# Design review: a minibinder against an MmcQ/YjbR family protein

The target was an MmcQ/YjbR family DNA-binding protein from Acidobacteriota.

Target sequence: MTFRGRSNQGEEHVQRVRRICMGMPECEEKLSHGEPTWFLRKRVFVMFANNHHNDGHVAVWLPAPLGVQGSLIEASPETFFRPPYVGTKGWVGIELDRVGDEELKSYIFEAWKLIKPKRLEFRSCPRPARASG

Starting binder sequence: MPRYSERRFENALLAFRILARPFLRSGDLESAERVAAYFRERQAKLGAPDADERFSAAYREVLRER

Co-folded model of the target and the binder:
């Protein structure tokens, strides 16, 4: 059975994102505006966005290198979008129903790397396990 | 109309690495090649010199990451 995050629930997607984020060094989870948000020290690298504006979609918002947001959206517009508020800072939104766990883990890792201090290392590149299911 | 610039090209290379990396790490070469083809064609249309060689080099770099 293929896992598909059901847009009506959102809880399964929260669990996916939490599992991945909490695997990153020094990650802390807090609520921000009622949604789970993941920090590396004082900086946010993932924000959960559940059914924003009652659109039925469940997403995360991630920082991306400045100037890269447009290329991601252009290349895969069904997956990537410009989130509100932080989109002007180059952040990108990801539709969680459009990405598998391997992709999501990779994208979250890129966001974590972008904001990490230079001296913080990831002991080893996480190797994805075959589907846990 | 967008035109070639080295900055725009480097942003495209970075976007390519981000998109292709999970596919290459999981062995989904078909998806990775589709992403590479998109970026090569797009950058060639914008007038990027050496696009094929630079994307091929980036592709090999991501393949070596584990």
């Amino acid at each position: 059975m293929t896992f598909r995050g059901r847009s009506n629930q959102g809880e399964e997607h929260v669990q996916r994102v939490r599992r991945i984020c909490m695997g990153m060094p020094e990650c802390e989870e807090k609520l921000s505006h009622g949604e789970p948000t993941w920090f590396l020290r004082k900086r946010v690298f993932v924000m959960f966005a559940n059914n924003h504006h009652n659109d039925g979609h469940v997403a995360v918002w991630l920082p991306a290198p400045l100037g890269v947001q447009g290329s991601l959206i252009e290349a895969s517009p069904e997956t990537f979008f410009r989130p509100p508020y932080v989109g002007t800072k180059g952040w990108v939104g990801i539709e969680l129903d459009r990405v598998g766990d391997e992709e999501l883990k990779s994208y979250i890792f890129e966001a974590w790397k972008l904001i990490k201090p230079k001296r913080l290392e990831f002991r080893s590149c996480p190797r994805p396990a075959r589907a846990s299911g | 109309m967008p035109r070639y610039s080295e900055r725009r090209f480097e942003n495209a290379l970075l976007a390519f690495r981000i998109l292709a990396r999970p596919f290459l790490r999981s062995g989904d070469l078909e998806s990775a090649e589709r992403v590479a083809a998109y970026f090569r064609e797009r950058q060639a249309k914008l007038g990027a010199p050496d696009a094929d060689e630079r994307f091929s080099a980036a592709y090999r770099e991501v393949l070596r990451e584990r």

All structures and outcomes described here were computed with a structural model and, though plausible, have not been verified by experiment.

## Design 1

When the binder underwent the mutation Gln43 to Glu, its complex with the target was predicted to form more readily. Neither side chain at this second-helix position made a lasting contact with the target. Nearby, however, binder Phe39 gained packing against target Ser71, and binder Arg42 gained a hydrogen bond to the same serine, so the benefit was probably indirect. This design became the template, the best so far and the basis for further mutations.

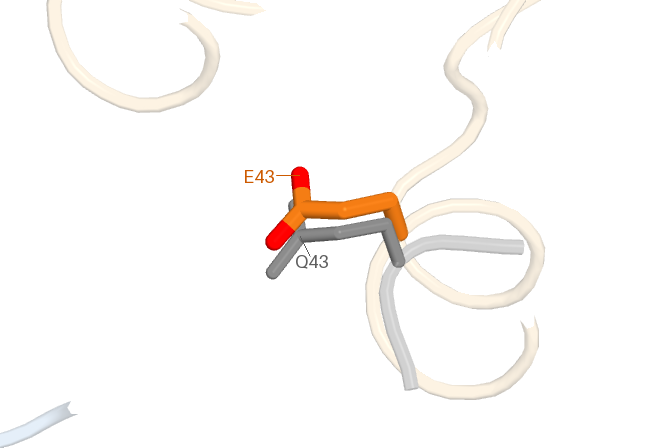
Gln43 to Glu, with the old side chain gray and the new one orange; target residues, blue in close-ups, are too distant to appear here. Each close-up shows one of several predicted models, with close polar atoms joined by dashes; the text counts only contacts that most of the models share.

## Design 2

The predicted outcome of Leu19 to Gly and Phe23 to Lys was a loss of target engagement. On the binder's first helix, Leu19 had rested against target Leu72 and Phe80, whereas glycine only grazed target Leu72 and Tyr107. Lys23 replaced packing against target Glu103 with a salt bridge. The binder shifted, and its Asn11 lost packing against target Gly67. The new charge pair apparently could not compensate for the missing hydrophobic contact, and both mutations were dropped.

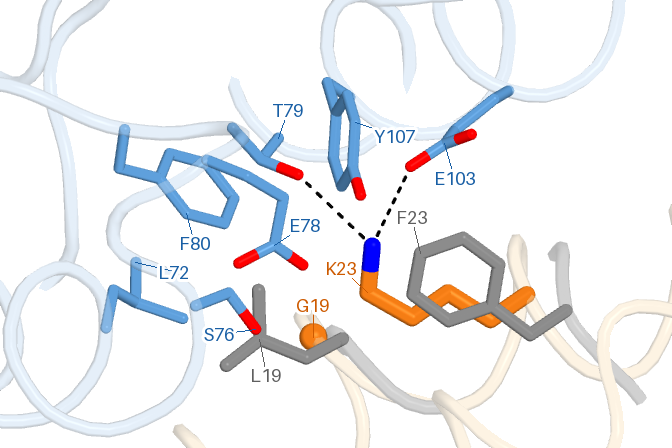
Leu19 to Gly and Phe23 to Lys, with target residues including Leu72, Phe80, Glu103 and Tyr107.

## Design 3

Once Ala15 to Ile and Leu19 to Met were introduced, the modelled interaction weakened sharply. In the template, Ala15 lay in light contact with target Val68, Ser71 and Leu72, while Leu19 met target Leu72 and Phe80. The variant could not be placed reliably, leaving its contacts unknown. A branched isoleucine may have crowded the target helix, but the methionine could also have contributed. The template was kept.

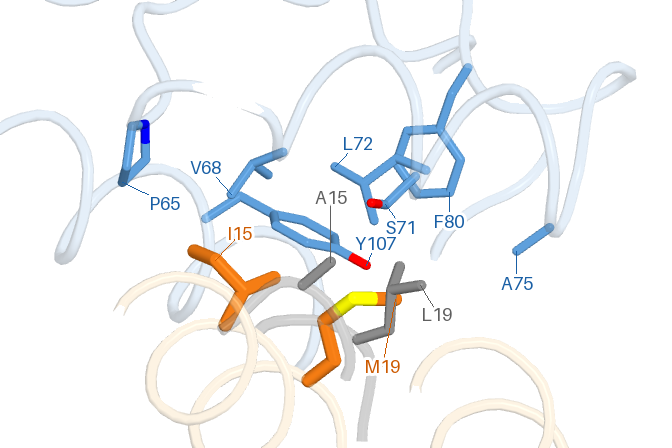
Ala15 to Ile and Leu19 to Met, with target residues including Val68, Ser71, Leu72 and Phe80.

## Design 4

With Leu14 to Glu and Arg42 to Val, the complex was predicted to form far less readily. Binder Leu14 had covered target Pro65 and Val68, and binder Arg42 had made a hydrogen bond to target Ser71 and a salt bridge to target Glu74. No dependable bound arrangement emerged. Valine can supply neither of arginine's polar interactions, a plausible cause, although this design alone could not separate the mutations. The template was unchanged.

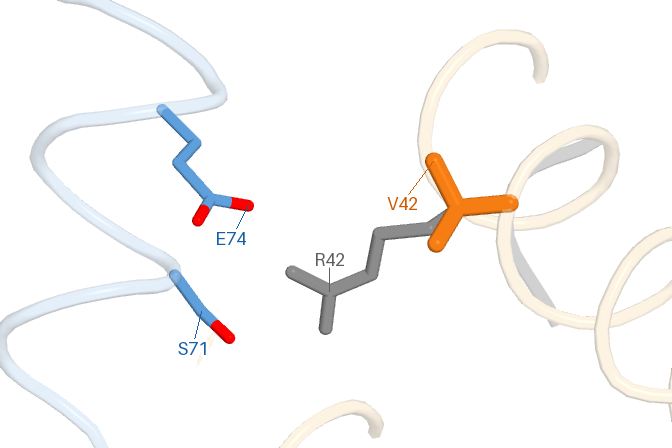
Arg42 to Val beside target Ser71 and Glu74, with the variant overlaid on the template's pose.

## Design 5

The computed result of Ala15 to Ile and Pro22 to Trp was a large loss of engagement. Binder Pro22 had nestled against target Glu103, Ser106 and Tyr107, and binder Ala15 had sat close to the target helix bearing Leu72. The variant's position on the target was uncertain. Both mutations added bulk to the first helix's contact face and may have prevented a close approach. Neither was retained.

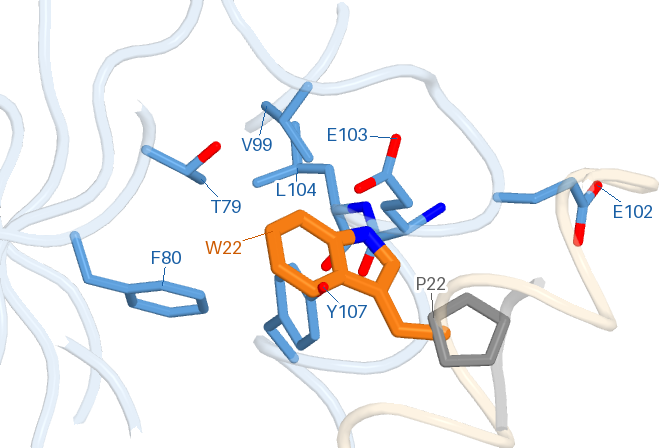
Pro22 to Trp, overlaid on the template's pose, with target residues including Phe80, Glu103 and Tyr107.

## Design 6

After Ile18 to Val and Arg25 to Gln were introduced, the predicted interaction became much weaker. Binder Ile18 had spanned target Pro65, Tyr107 and Glu110, but the shorter valine reached only Tyr107. Binder position 25 had no persistent target contact before or after. The reduced packing at position 18 was therefore the likelier explanation, though removing a positive charge might also have mattered. The template stood.

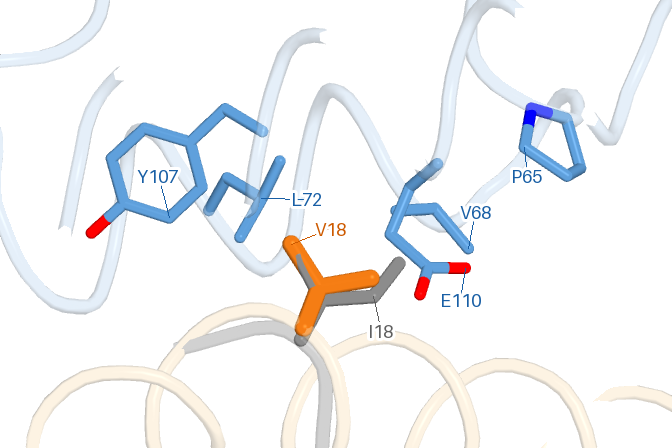
Ile18 to Val, with target Pro65, Val68, Leu72, Tyr107 and Glu110.

## Design 7

When the binder underwent Phe23 to Ile and Arg42 to Gln, the complex was expected to form much less readily. Ile23 lost the phenylalanine's packing against target Glu103. Gln42, shorter than arginine and uncharged, kept neither the salt bridge to target Glu74 nor the hydrogen bond to target Ser71. Each binder helix thus gave up an attachment, and their shares of the loss could not be separated. Both mutations were discarded.

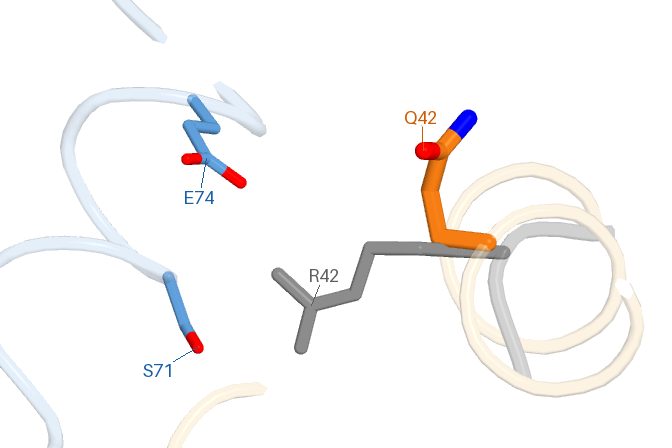
Arg42 to Gln, with target Ser71 and Glu74.

## Design 8

The outcome of Phe39 to Val for predicted engagement was a large loss. From the binder's second helix, the aromatic ring had lain against target Ser71 and Ala75; valine merely brushed Ser71. Binder Arg42 also lost its hydrogen bond to that serine. As this mutation was made alone, it suggested that the large side chain both filled space against the target and supported a neighbouring polar contact. Phe39 stayed in the template.

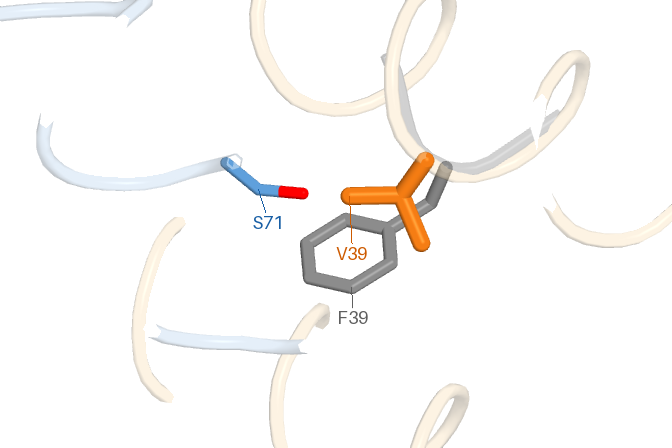
Phe39 to Val near target Ser71, with the old binder superimposed on the new pose.

## Design 9

Once Pro22 to Lys was introduced, the modelled interaction weakened. Proline had contacted target Glu103, Ser106 and Tyr107. Lysine instead made a hydrogen bond to target Ser76 and a salt bridge to Glu78, and lay along Thr79 and Phe80.

The binder moved, separating its Leu14 from target Val68, its Ile18 from target Pro65 and its Asn11 from target Gly67. Binder Leu14, Ala15 and Ile18 found new packing against target Glu110, Val68 and Leu72, respectively, but this seemed a poor exchange for the original fit. The mutation was not kept.

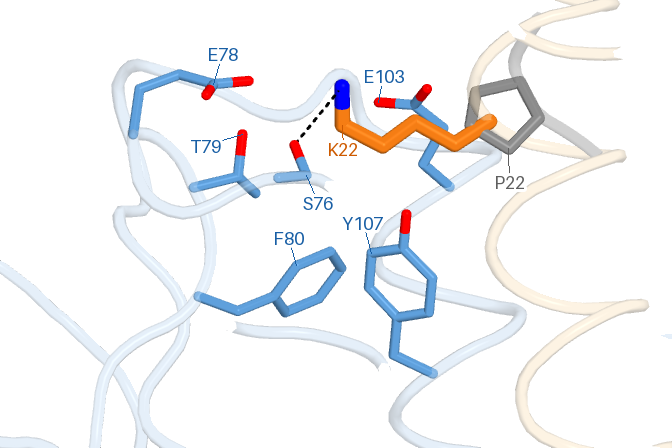
Pro22 to Lys, with the old binder superimposed on the new pose and target residues including Ser76, Glu78, Thr79 and Phe80.

## Design 10

With Leu14 to Ile and Phe23 to Asn, the complex was predicted to form about as readily as before. Ile14 preserved the contacts with target Pro65 and Val68, while Asn23 only skimmed target Glu103. Binder Asn11 gained a hydrogen bond to the target's Gly67 backbone and packing against Val68, and binder Ala15 settled against target Ser71. Conversely, binder Tyr38 and Phe39 lost packing against target Glu74 and Ser71, respectively. Gains and losses appeared to cancel, and the template remained.

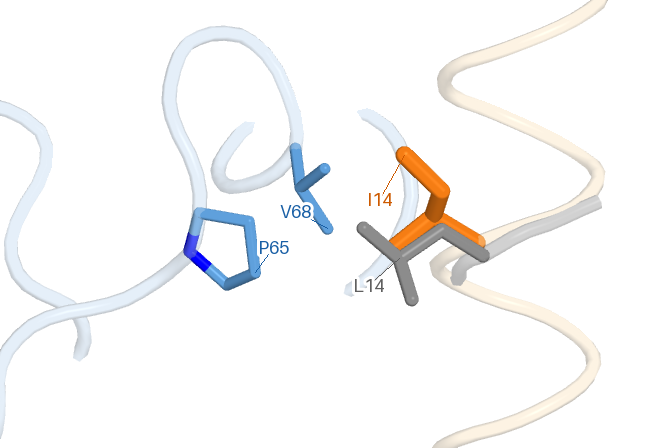
Leu14 to Ile, with target Pro65 and Val68.

## Design 11

The predicted effect of Ile18 to Val and Leu19 to Glu on engagement was a severe loss. No trustworthy placement was obtained, so only the old contacts offered clues. Valine shortened the side chain that had reached target Pro65, Tyr107 and Glu110, as in design 6. Glutamate put a charge where leucine had met target Leu72 and Phe80, probably a costly place to shed its surrounding water. Neither mutation was carried forward.

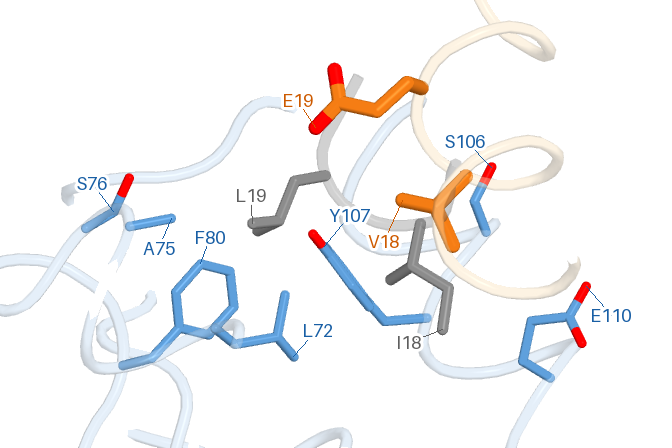
Ile18 to Val and Leu19 to Glu, with target residues including Leu72, Phe80, Tyr107 and Glu110.

## Design 12

Once Leu14 to Tyr and Ala15 to Met were in place, the computed interaction weakened greatly. Tyr14 retained target Pro65 and Val68 and added Glu110, while Met15 pressed against target Leu72, which alanine had only brushed. The binder shifted, bringing its Arg17 into a salt bridge with target Glu110 but also near the like-charged target Lys113. Binder Ile18 lost target Pro65, and binder Leu19 lost target Leu72. The larger side chains seemed to have displaced the central hydrophobic contacts, and the template was retained.

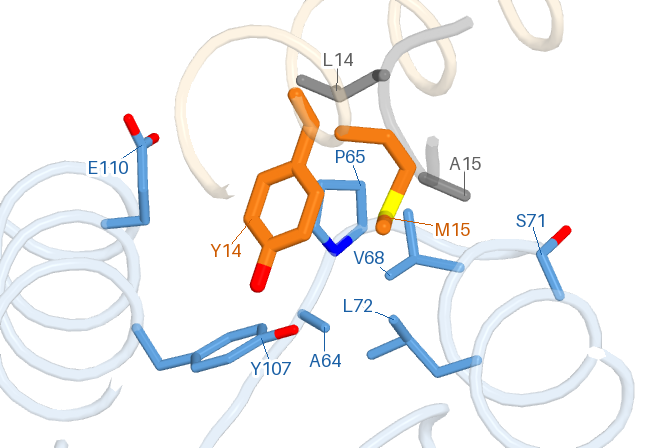
Leu14 to Tyr and Ala15 to Met, with target residues including Pro65, Val68, Leu72 and Glu110.

## Design 13

When the binder underwent Arg7 to Glu and Leu46 to Lys, its complex was predicted to form more readily. Leu46, on the second helix, had made no stable target contact, whereas lysine formed a salt bridge with target Glu74. First-helix position 7 stayed out of contact.

Binder Tyr38 exchanged packing against target Glu74 for a hydrogen bond to its backbone. Binder Ala15 and Leu19 gained packing against target Ser71 and Tyr107, respectively, while binder Ile18 lost target Glu110 and binder Pro22 lost target Tyr107. The added charge pair was a plausible source of the gain, but neither mutation was tested alone. Both entered the template.

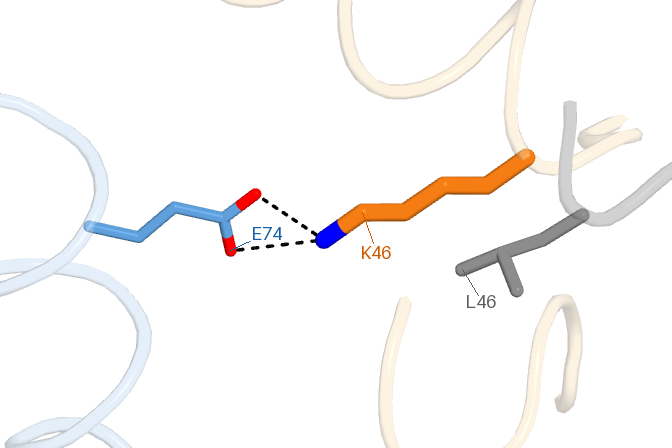
Leu46 to Lys, with target Glu74.

## Design 14

The modelled outcome of Ile18 to Ser and Pro22 to His was a large loss of engagement. In the updated template, Ile18 contacted target Pro65 and Tyr107, and Pro22 contacted target Glu103 and Ser106. The variant had no well-defined binding position. A small polar serine would be expected to forfeit hydrophobic packing, and histidine may have fitted poorly in proline's place. Both were set aside.

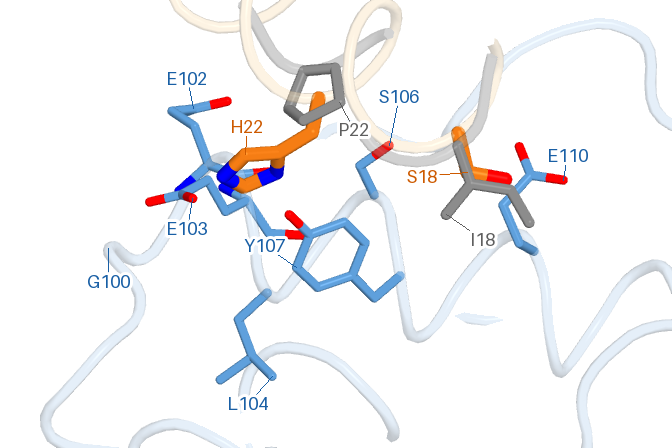
Ile18 to Ser and Pro22 to His, overlaid on the template's pose, with target residues including Glu103, Ser106, Tyr107 and Glu110.

## Design 15

Once Ser5 to Thr and Leu14 to Glu were introduced, the predicted interaction strengthened. Binder position 5, in a loop, had no consistent target contact with either side chain. Glu14 lay against target Pro65 and Val68 as leucine had, presumably through its methylene groups, and binder Asn11 gained packing against Val68. These small changes did not clearly explain the improvement. The tolerance of Glu14 did point toward Arg42 to Val as the problem in design 4, although the templates differed. Thr5 and Glu14 were carried forward.

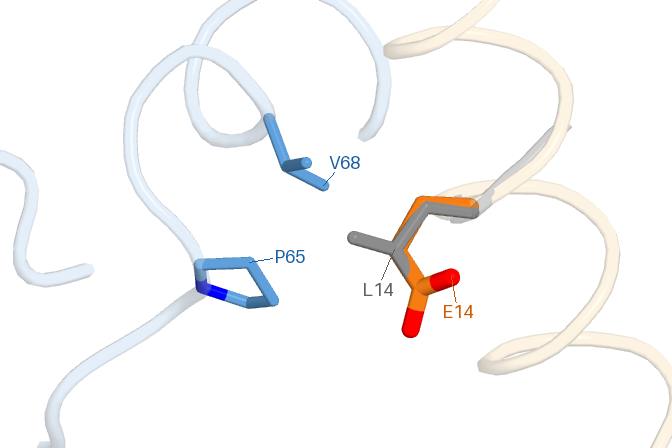
Leu14 to Glu, with target Pro65 and Val68.

## Design 16

With Ala15 to Leu and Ile18 to Phe, the complex was expected to form far less readily. Binder Ala15 had fitted against target Ser71 and Leu72, and binder Ile18 against target Pro65 and Tyr107. The variant could not be positioned with any certainty. Both replacements were hydrophobic but larger, suggesting a problem of size or shape. The template was left as it was.

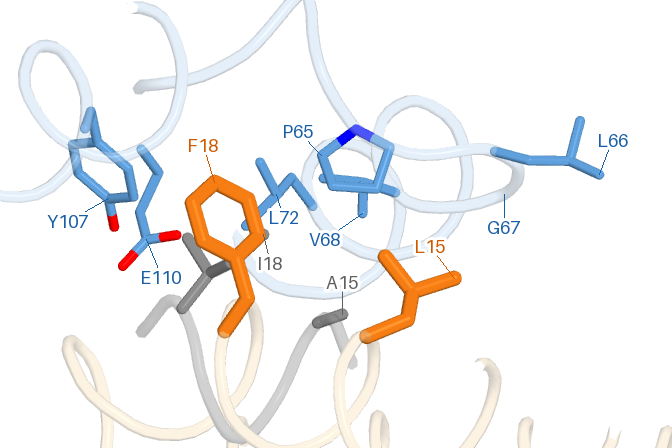
Ala15 to Leu and Ile18 to Phe, with target residues including Pro65, Val68, Leu72 and Tyr107.

## The best design

Design 15 was the best overall, with a confidently modelled interface and far better predicted binding than the starting binder. It carried Ser5 to Thr, Arg7 to Glu, Leu14 to Glu, Gln43 to Glu and Leu46 to Lys.

Final binder sequence: MPRYTEERFENALEAFRILARPFLRSGDLESAERVAAYFREREAKKGAPDADERFSAAYREVLRER

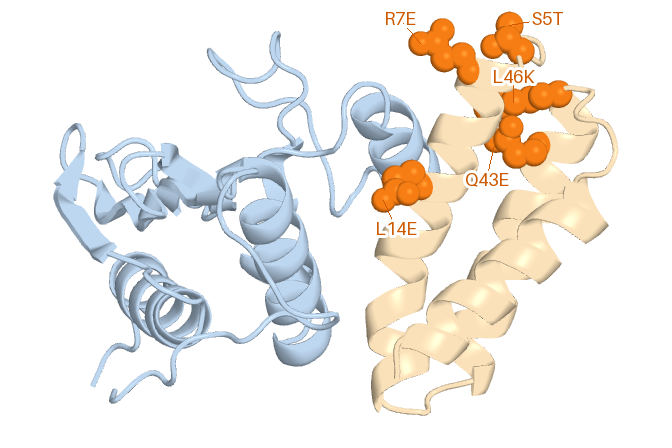
The whole final complex, with the target pale blue, the binder pale orange and side chains that differ from the start shown as orange spheres.

## What this target wants from a binder

The predictions favored a closely fitted, nonpolar centre on the binder's first helix: small Ala15 against target Ser71 and Leu72, Ile18 against target Pro65 and Tyr107, Leu19 against target Leu72, Phe80 and Tyr107, and compact Pro22 against target Glu103 and Ser106. Around it, binder Asn11 hydrogen-bonded to the target's Gly67 backbone, binder Arg21 paired with target Glu110, and binder Phe23 rested on target Glu103. Binder position 14 was more permissive, accepting Leu, Ile or Glu.

On the second helix, the predictions favored aromatic Tyr38 and Phe39 against target Ala75, with long, positively charged Arg42 and Lys46 reaching target Glu74. Arg42 also supplied hydrogen bonding to target Ser71.

They disfavored shrinking binder Phe39 to Val or replacing Pro22 with Lys, each tested alone. Paired mutations also argued, less decisively, against enlarging Ala15, resizing Ile18, replacing Leu19 or removing Arg42. New salt bridges did not rescue designs in which the binder shifted; the predicted gains came from mutations at or beyond the edge of the interface that left its central residues in place.